# Fitting a helical minibinder to a phage repressor

A phenylalanine on a beta strand, with valine, tyrosine and methionine side chains nearby, marks this site on a phage repressor from Comamonadaceae. Every structure and every verdict on binding here came from computation, not experiment.

Target: MAACFNVSMDTLKSAASHSPDGMRDTYASALGDRIRRCRGNLTREEFARRLELHINTVGKFERGLTVPDAFVLLRMAEVGSCQVQWLLTGEEPTPSVPKSIRAIEVGSYVFVPHFDVQLSAGHGVFADVETVIAMRPFDVKFVRQELGISHDDLALVSVVGNSMEPYLRSRDTTLLDRRANDVGAEGIHAIRLDGALMLKFVQRLPGKVLRVSSANQDYAPFEVTGNEEAERDFAVLGRVRWGGVTFN

Starting 63-residue minibinder: MKKKLTKKEKAEKIAEILRKIAEVIQMIEVLEKNKTPENEKTIPALVKYLIPLFDQLFDVLKQ

A model of the two together, with the target as the first chain:
């Protein structure tokens, strides 16, 4: 399942120039045709005047004799109310509706999706875009160097309930590493159990048994084996790597 | 944005917001690769500008 945000952003960033160099004459003629269509009902004189260009210069562009620079193309798109991508390529942007979302690295920041736990429970995972309430920026050095996480499969989730007190309180926010679902050592994990999403201590025991426990001693621990996983809706969704505490 | 959109209008709005997001991201990346003392303050401002764009996107996606 593709993360539509990441795919869309990568496509736009790689923007591209997939035009071959050896097709200049054909390209210039096609661009000139699109410039004339962009001009629409304006006369060439009026179009040139709005662009602050000589009418002969616009005429050369439209006949494909010269190619405008990028700033001229941007102004043509504005005056003619067309998209610069269409002007350059003849292709309109394809609208897409992303289904899922991942964190995205932008320059020196990682934007991490913050999921609504209650809405996400109906989806069974922390991935679906319709359950996201925000994108939160983190310093990339904090994520990569201090937390040691080299990938973008991350989520922010808020704590609901009191089963992890005193470690985590209701409304605390935790950073989840969704790739760290291989329980090799003791730690706080996000799990799904019978359709509910929750945070618990999860520890691997001998014999492929997982011990699930709460920080709050009022909650009894339990164990899950491979057979119980198949009979109960149980999955480890990721490992908590960091948390923020909100004080009154 | 509480108004109800047709499926075509929704897709067009999403594409417009994604284009804006991509443009801001590209500006941030250019500034990061060409850092000067003057432009270092611009990067956080552009990051802050991304936040409401993401919020707008999620609002439209939920419609």
């Amino acid at each position: 399942m593709a993360a539509c945000f990441n795919v869309s952003m990568d496509t736009l960033k790689s923007a591209a120039s997939h035009s071959p160099d050896g097709m200049r004459d054909t390209y210039a003629s096609a661009l000139g045709d699109r410039i004339r269509r962009c001009r629409g009902n304006l006369t060439r004189e009026e179009f040139a005047r709005r662009l602050e260009l000589h009418i002969n210069t616009v005429g050369k562009f439209e006949r494909g004799l010269t190619v405008p620079d990028a700033f001229v193309l941007l102004r043509m798109a504005e005056v003619g109310s067309c998209q610069v991508q269409w002007l350059l390529t003849g292709e309109e942007p394809t609208p897409s509706v992303p289904k899922s979302i991942r964190a995205i690295e932008v320059g020196s920041y990682v934007f991490v999706p913050h999921f609504d736990v209650q809405l996400s429970a109906g989806h069974g995972v922390f991935a679906d875009v319709e359950t996201v309430i925000a994108m939160r920026p983190f310093d990339v050095k904090f994520v990569r160097q201090e937390l040691g996480i080299s990938h973008d499969d991350l989520a922010l989730v808020s704590v609901v309930g009191n089963s992890m007190e005193p470690y985590l309180r209701s409304r605390d926010t935790t950073l989840l590493d969704r790739r760290a679902n291989d329980v090799g050592a003791e730690g706080i994990h996000a799990i799904r159990l019978d359709g509910a999403l929750m945070l618990k201590f999860v520890q691997r025991l001998p014999g492929k048994v997982l011990r699930v426990s709460s920080a709050n001693q009022d909650y009894a621990p339990f164990e899950v084996t491979g057979n119980e996983e198949a009979e109960r809706d149980f999955a480890v969704l990721g490992r908590v790597r960091w948390g923020g505490v909100t004080f009154n | 944005m509480k108004k109800k959109l047709t499926k075509k209008e929704k897709a067009e709005k999403i594409a417009e917001i994604l284009r804006k997001i991509a443009e801001v991201i590209q500006m941030i990346e250019v500034l990061e690769k060409n850092k000067t003392p003057e432009n270092e303050k611009t990067i956080p401002a552009l990051v802050k500008y991304l936040i409401p764009l993401f919020d707008q996107l999620f609002d439209v996606l939920k419609q």

On binder helix 1, I25 and I28 lay against target V106, while E32 reached the target's G107–S108 loop. On helix 2, V47, L50 and F54 gathered around that phenylalanine, target F111, and binder F58 sat among target I101, V132, A134 and M135. Each step mutated the current lead, meaning the best design so far.

## The loop and strand edges

Step 1. Were the binder to take on I25V+E32D+L57I, the predicted result would be weaker binding. Binder I25 had covered target V106, E32 had hydrogen-bonded to the target's S108 backbone, and L57 had met target F5. The variant could not be placed reliably. Shorter reach at 25 and 32 may have mattered, but no mutation could be singled out.

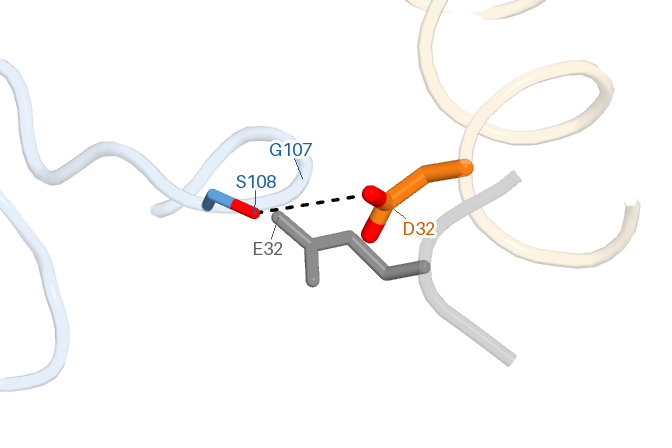
E32D beside target G107 and S108, with the old side chain gray, the new one orange and target residues blue. Each close-up shows one of several predicted models, with close polar atoms joined by dashes; the text follows the consensus of the predictions, so the two can differ.

Step 2. With E29Q+P44V+K62Y, the modelled complex seemed more loosely bound. Binder E29 and P44 had only grazed target G107 and Y109, whereas K62 had hydrogen-bonded to the backbone of target V132. A rigid tyrosine might struggle to replace that flexible lysine, though no dependable pose emerged to show it.

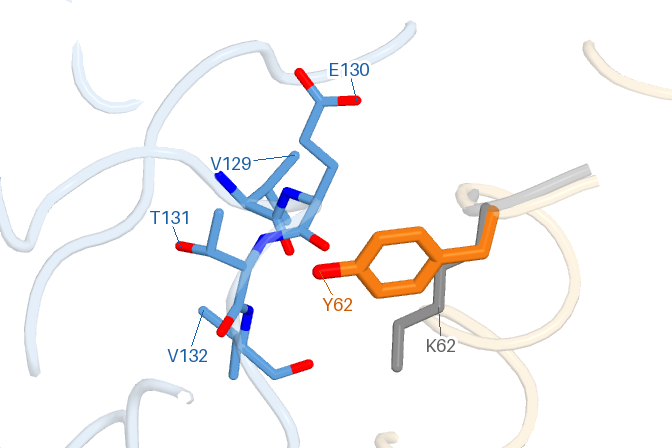
K62Y, overlaid on the earlier pose, near target V129, E130, T131 and V132.

## The hydrophobic face of helix 2

Step 3. Against the current lead, I43V+V47T+L61I was predicted to be worse. Binder V47 had rested on target Y109 and F111, and L61 on target V129, while I43 had no regular partner. The new arrangement was uncertain. Threonine is shaped like valine, but its hydroxyl may have been costly to bury against aromatic rings.

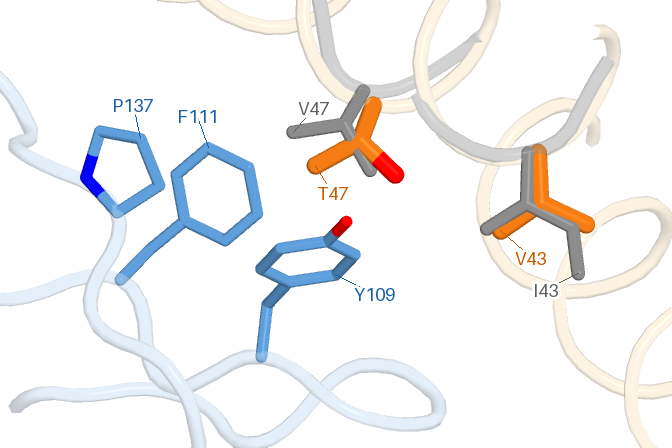
V47T and I43V, overlaid on the earlier pose, with target Y109, F111 and P137.

Step 4. Adopting A11G+I51L+F54M would be expected to weaken binding. Binder F54 had bridged target F5, F111 and M135, I51 had brushed target F111 and P137, and A11 had made no lasting contact. No convincing pose remained. Methionine lacks a flat ring and glycine tends to loosen helices, so either could have contributed.

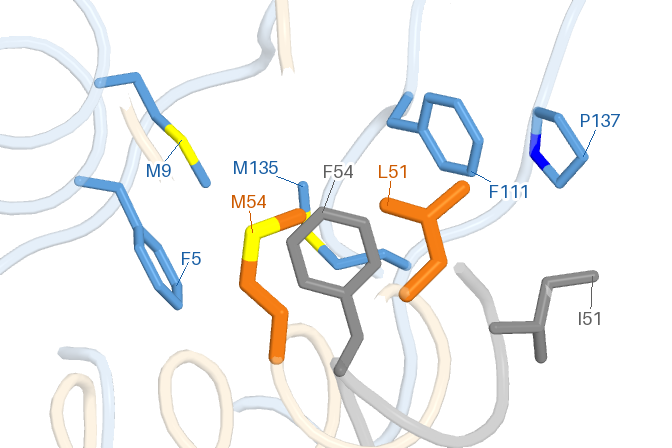
F54M and I51L, overlaid on the earlier pose, with target F5, F111, M135 and P137.

Step 5. With A11K+D55Q+F58M, the computed complex seemed looser. Of the old residues, only binder F58 had engaged the target steadily, in the hydrophobic pocket by V132 and M135. That made the loss of its ring the likeliest cause, although the variant's own contacts were unresolved.

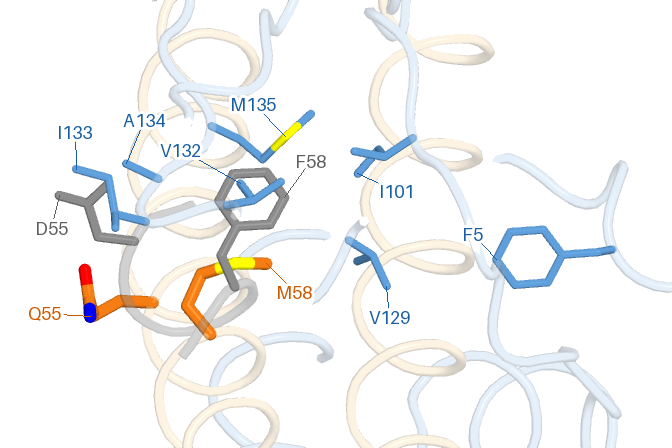
F58M and D55Q with target I101, V132, A134 and M135.

Step 6. E29D+L57F+F58Y fared worse than the current lead in the prediction, so the starting design stayed. Binder L57, which had leaned on target F5, grew bulkier, the pocket residue F58 gained a hydroxyl, and E29 shortened near target G107. Crowding on helix 2 was plausible, but there was no trustworthy placement to inspect.

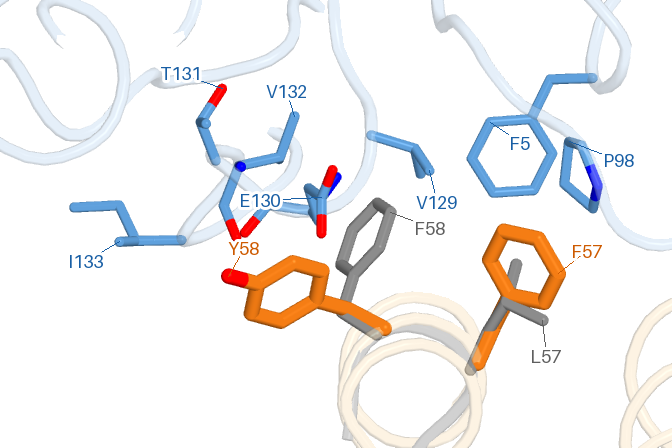
F58Y and L57F, overlaid on the earlier pose, with target F5, V129, V132 and I133.

Step 7. Were the binder to take on I51V alone, the predicted result would be improved binding, and this became the current lead. Binder I51 had skimmed target F111 and P137, while valine skimmed only F111. The binder also shifted: its L18 gained target P95 and S96, and its I14 left target V97. Trimming the side chain probably helped by letting the helices settle differently.

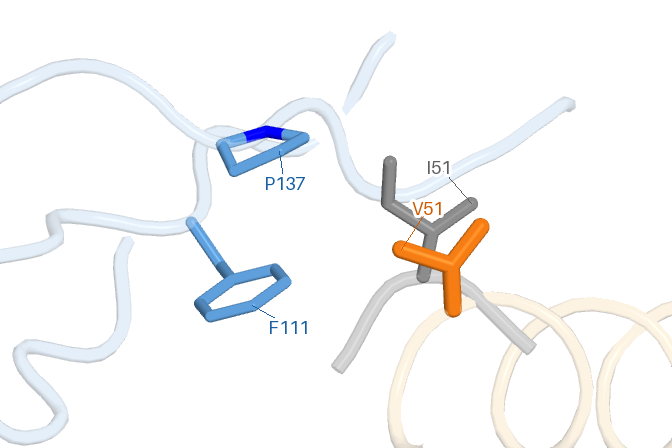
I51V beside target F111 and P137.

## Helix 1 at the G107 loop

Step 8. With V24T+E29N+V30E, the modelled complex seemed more tightly bound, and all three were carried forward. Binder E29 had no stable contact in the lead, but N29 hydrogen-bonded to the backbone of target G107. Unlike glutamate's carboxylate, an amide can donate to a backbone carbonyl. Positions 24 and 30 stayed out of steady contact, so the new bond was a likely explanation, though it was never isolated.

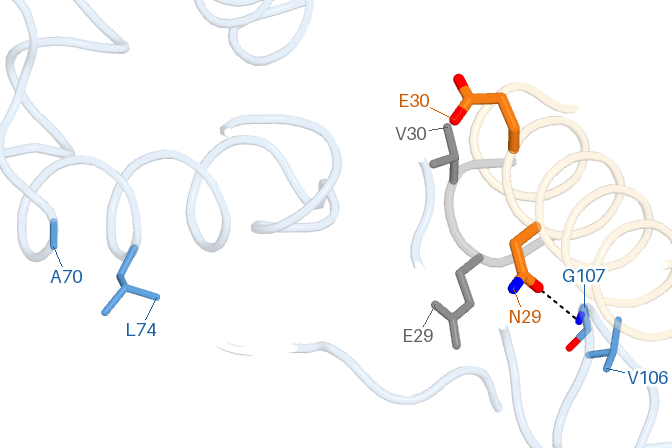
E29N and V30E with target A70, L74, V106 and G107.

## The pocket by V132 and M135

Step 9. Compared with the current lead, A15W+D55E+F58T was predicted to be far worse, with no credible pose. Binder F58 had nestled among target I101, V129, V132, A134 and M135, a space threonine could hardly fill. Tryptophan may also have crowded target T94 and P95, which A15 had lightly touched. D55 had only glanced off target I133 and A134.

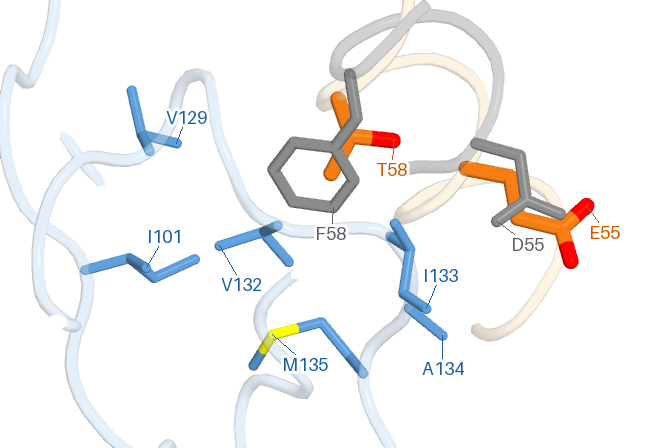
F58T and D55E among target I101, V129, V132, I133, A134 and M135.

Step 10. Taking on F58Y alone would bring a large predicted loss of binding. Where phenylalanine had occupied the target pocket, tyrosine left the binder without a reliable placement. The only difference was a hydroxyl, which suggested that the pocket tolerated extra length or polarity poorly.

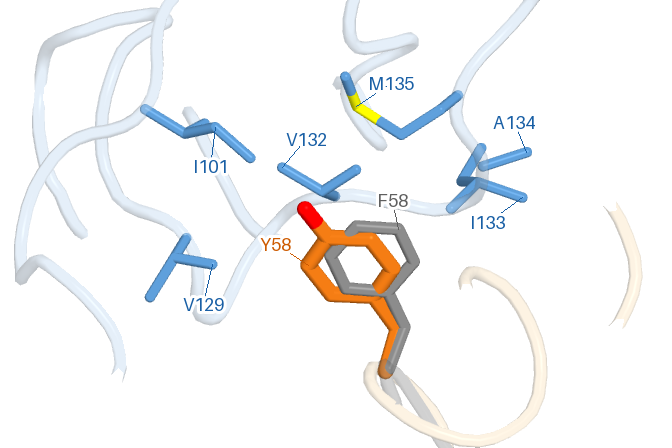
F58Y, overlaid on the earlier pose, among target I101, V129, V132, A134 and M135.

## The rim of the interface

Step 11. With A11K+E32D+P44K, the modelled complex seemed tighter, and it became the current lead. Binder D32 stayed against target G107 but lost E32's hydrogen bonding to S108. K44 grazed target Y109 as proline had, and position 11 still lacked a steady partner. These contacts did not explain the gain, though replacing a helical proline may have helped.

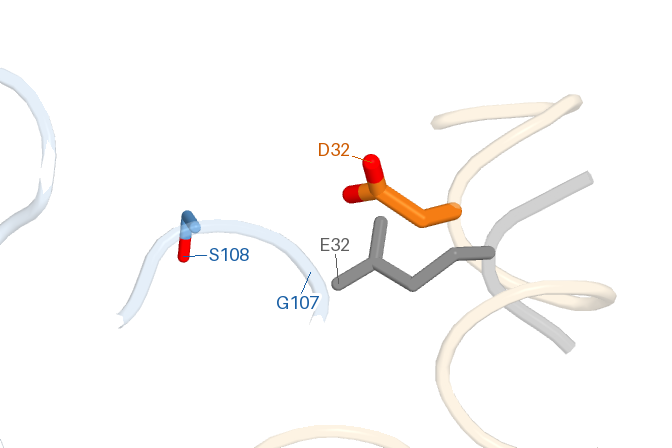
E32D beside target G107 and S108.

Step 12. Relative to the current lead, A15I+V51F was computed to be far worse. Binder A15 and V51 had by now settled against target P95 and P137, respectively, and the variant found no well-defined fit. Both mutations added bulk opposite rigid prolines, so either might have pushed the helices away.

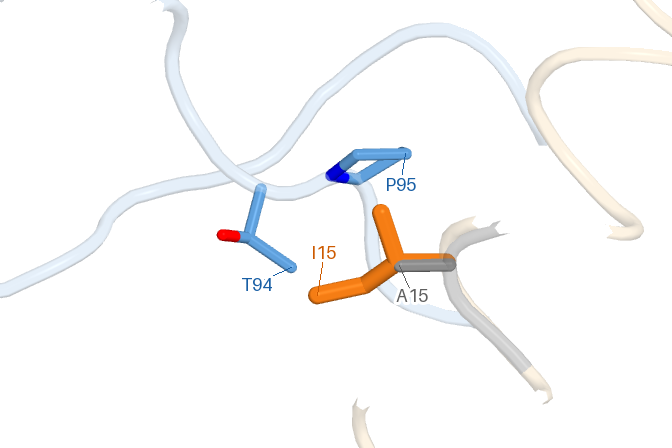
A15I, overlaid on the earlier pose, beside target T94 and P95.

Step 13. Were the binder to adopt P52K+L61I, binding would be expected to improve, and both mutations were kept. Binder L61 had contacted target V97, and I61 added target E130. Elsewhere, binder V47 gained target P137 and L50 gained target V106. Position 52 had no regular contact either way, but losing its proline may have regularized helix 2. L61I had also appeared in the losing step 3, a reminder that a group's outcome need not apply to each member.

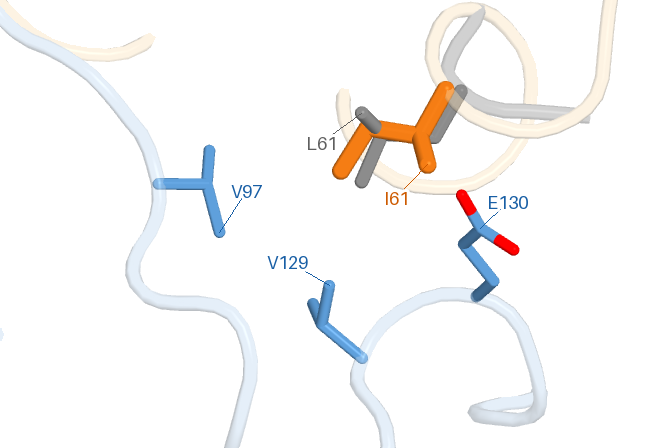
L61I with target V97, V129 and E130.

## The V106 patch and the pocket

Step 14. With I25V+D32E+F58Y, the predicted complex seemed more loosely bound. Binder V25 still met target V106. E32 lay against target G107 and hydrogen-bonded to S108, as D32 did in this lead. Y58 kept target V129, V132 and M135 but lost I101 and A134, making a poorer pocket fit the likeliest cause.

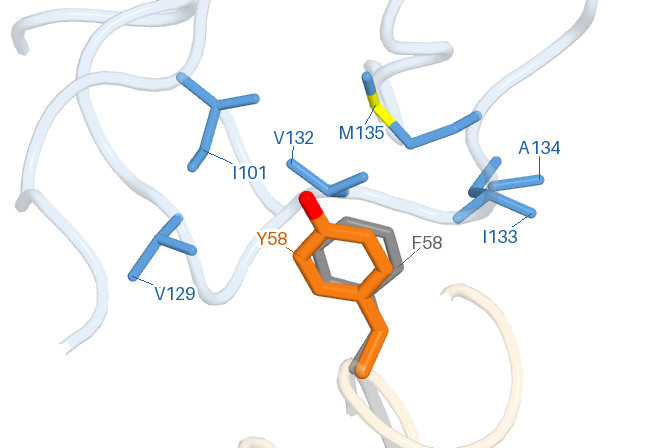
F58Y among target I101, V129, V132, A134 and M135.

Step 15. Against the current lead, E23F+I28N+F58Y was predicted to be far worse. Binder Y58 again lost target I101 and A134. N28 still touched target V106, but offered a polar amide where isoleucine had offered hydrocarbon, which may have deepened the loss. Position 23 remained without a steady partner, and a new contact between binder V51 and target F111 did not compensate.

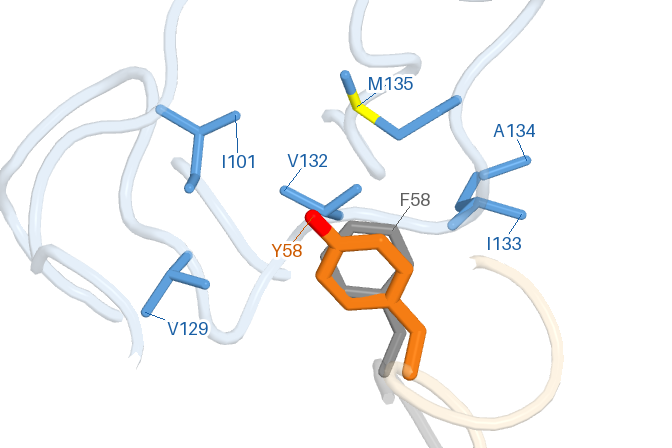
F58Y with target I101, V129, V132, I133, A134 and M135.

## The whole interface

The best design came from step 13 and carried A11K+V24T+E29N+V30E+E32D+P44K+I51V+P52K+L61I. It was predicted to bind far better than the start, with a confidently modelled interface.

Final sequence: MKKKLTKKEKKEKIAEILRKIAETIQMINELDKNKTPENEKTIKALVKYLVKLFDQLFDVIKQ

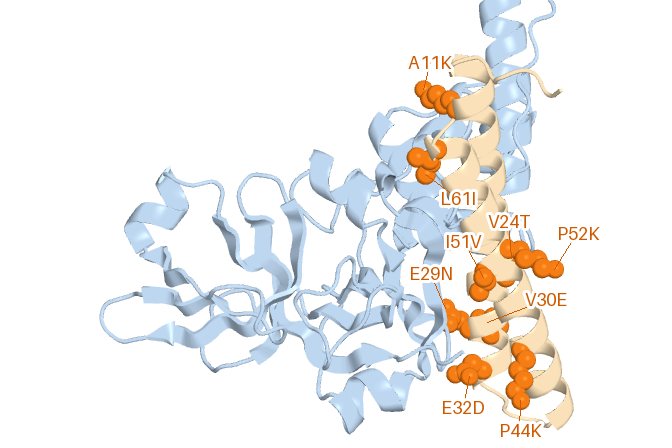
The final complex, with the target pale blue, the binder pale orange and side chains that differ from the start as orange spheres.

Most clearly, the predictions favored phenylalanine at binder position 58, in the pocket formed by target I101, V129, V132, A134 and M135. Every variant that replaced it lost, although only tyrosine was tested alone. The favored design also kept a hydrophobic face, with binder F54 on target I104, F111 and M135, V47 on target Y109 and P137, and I25, I28 and L50 around target V106. Binder L18 and I61 covered target V97, and the small A15 and V51 faced target P95 and P137.

At the edges, the favored side chains were hydrogen-bonding ones: binder N29 to the target's G107 backbone, D32 to target S108, and K62 to the target's V132 backbone. On the weaker evidence of grouped mutations, the predictions favored avoiding bulk at 15 and 51, polar side chains at 28 and 47, and prolines within helix 2.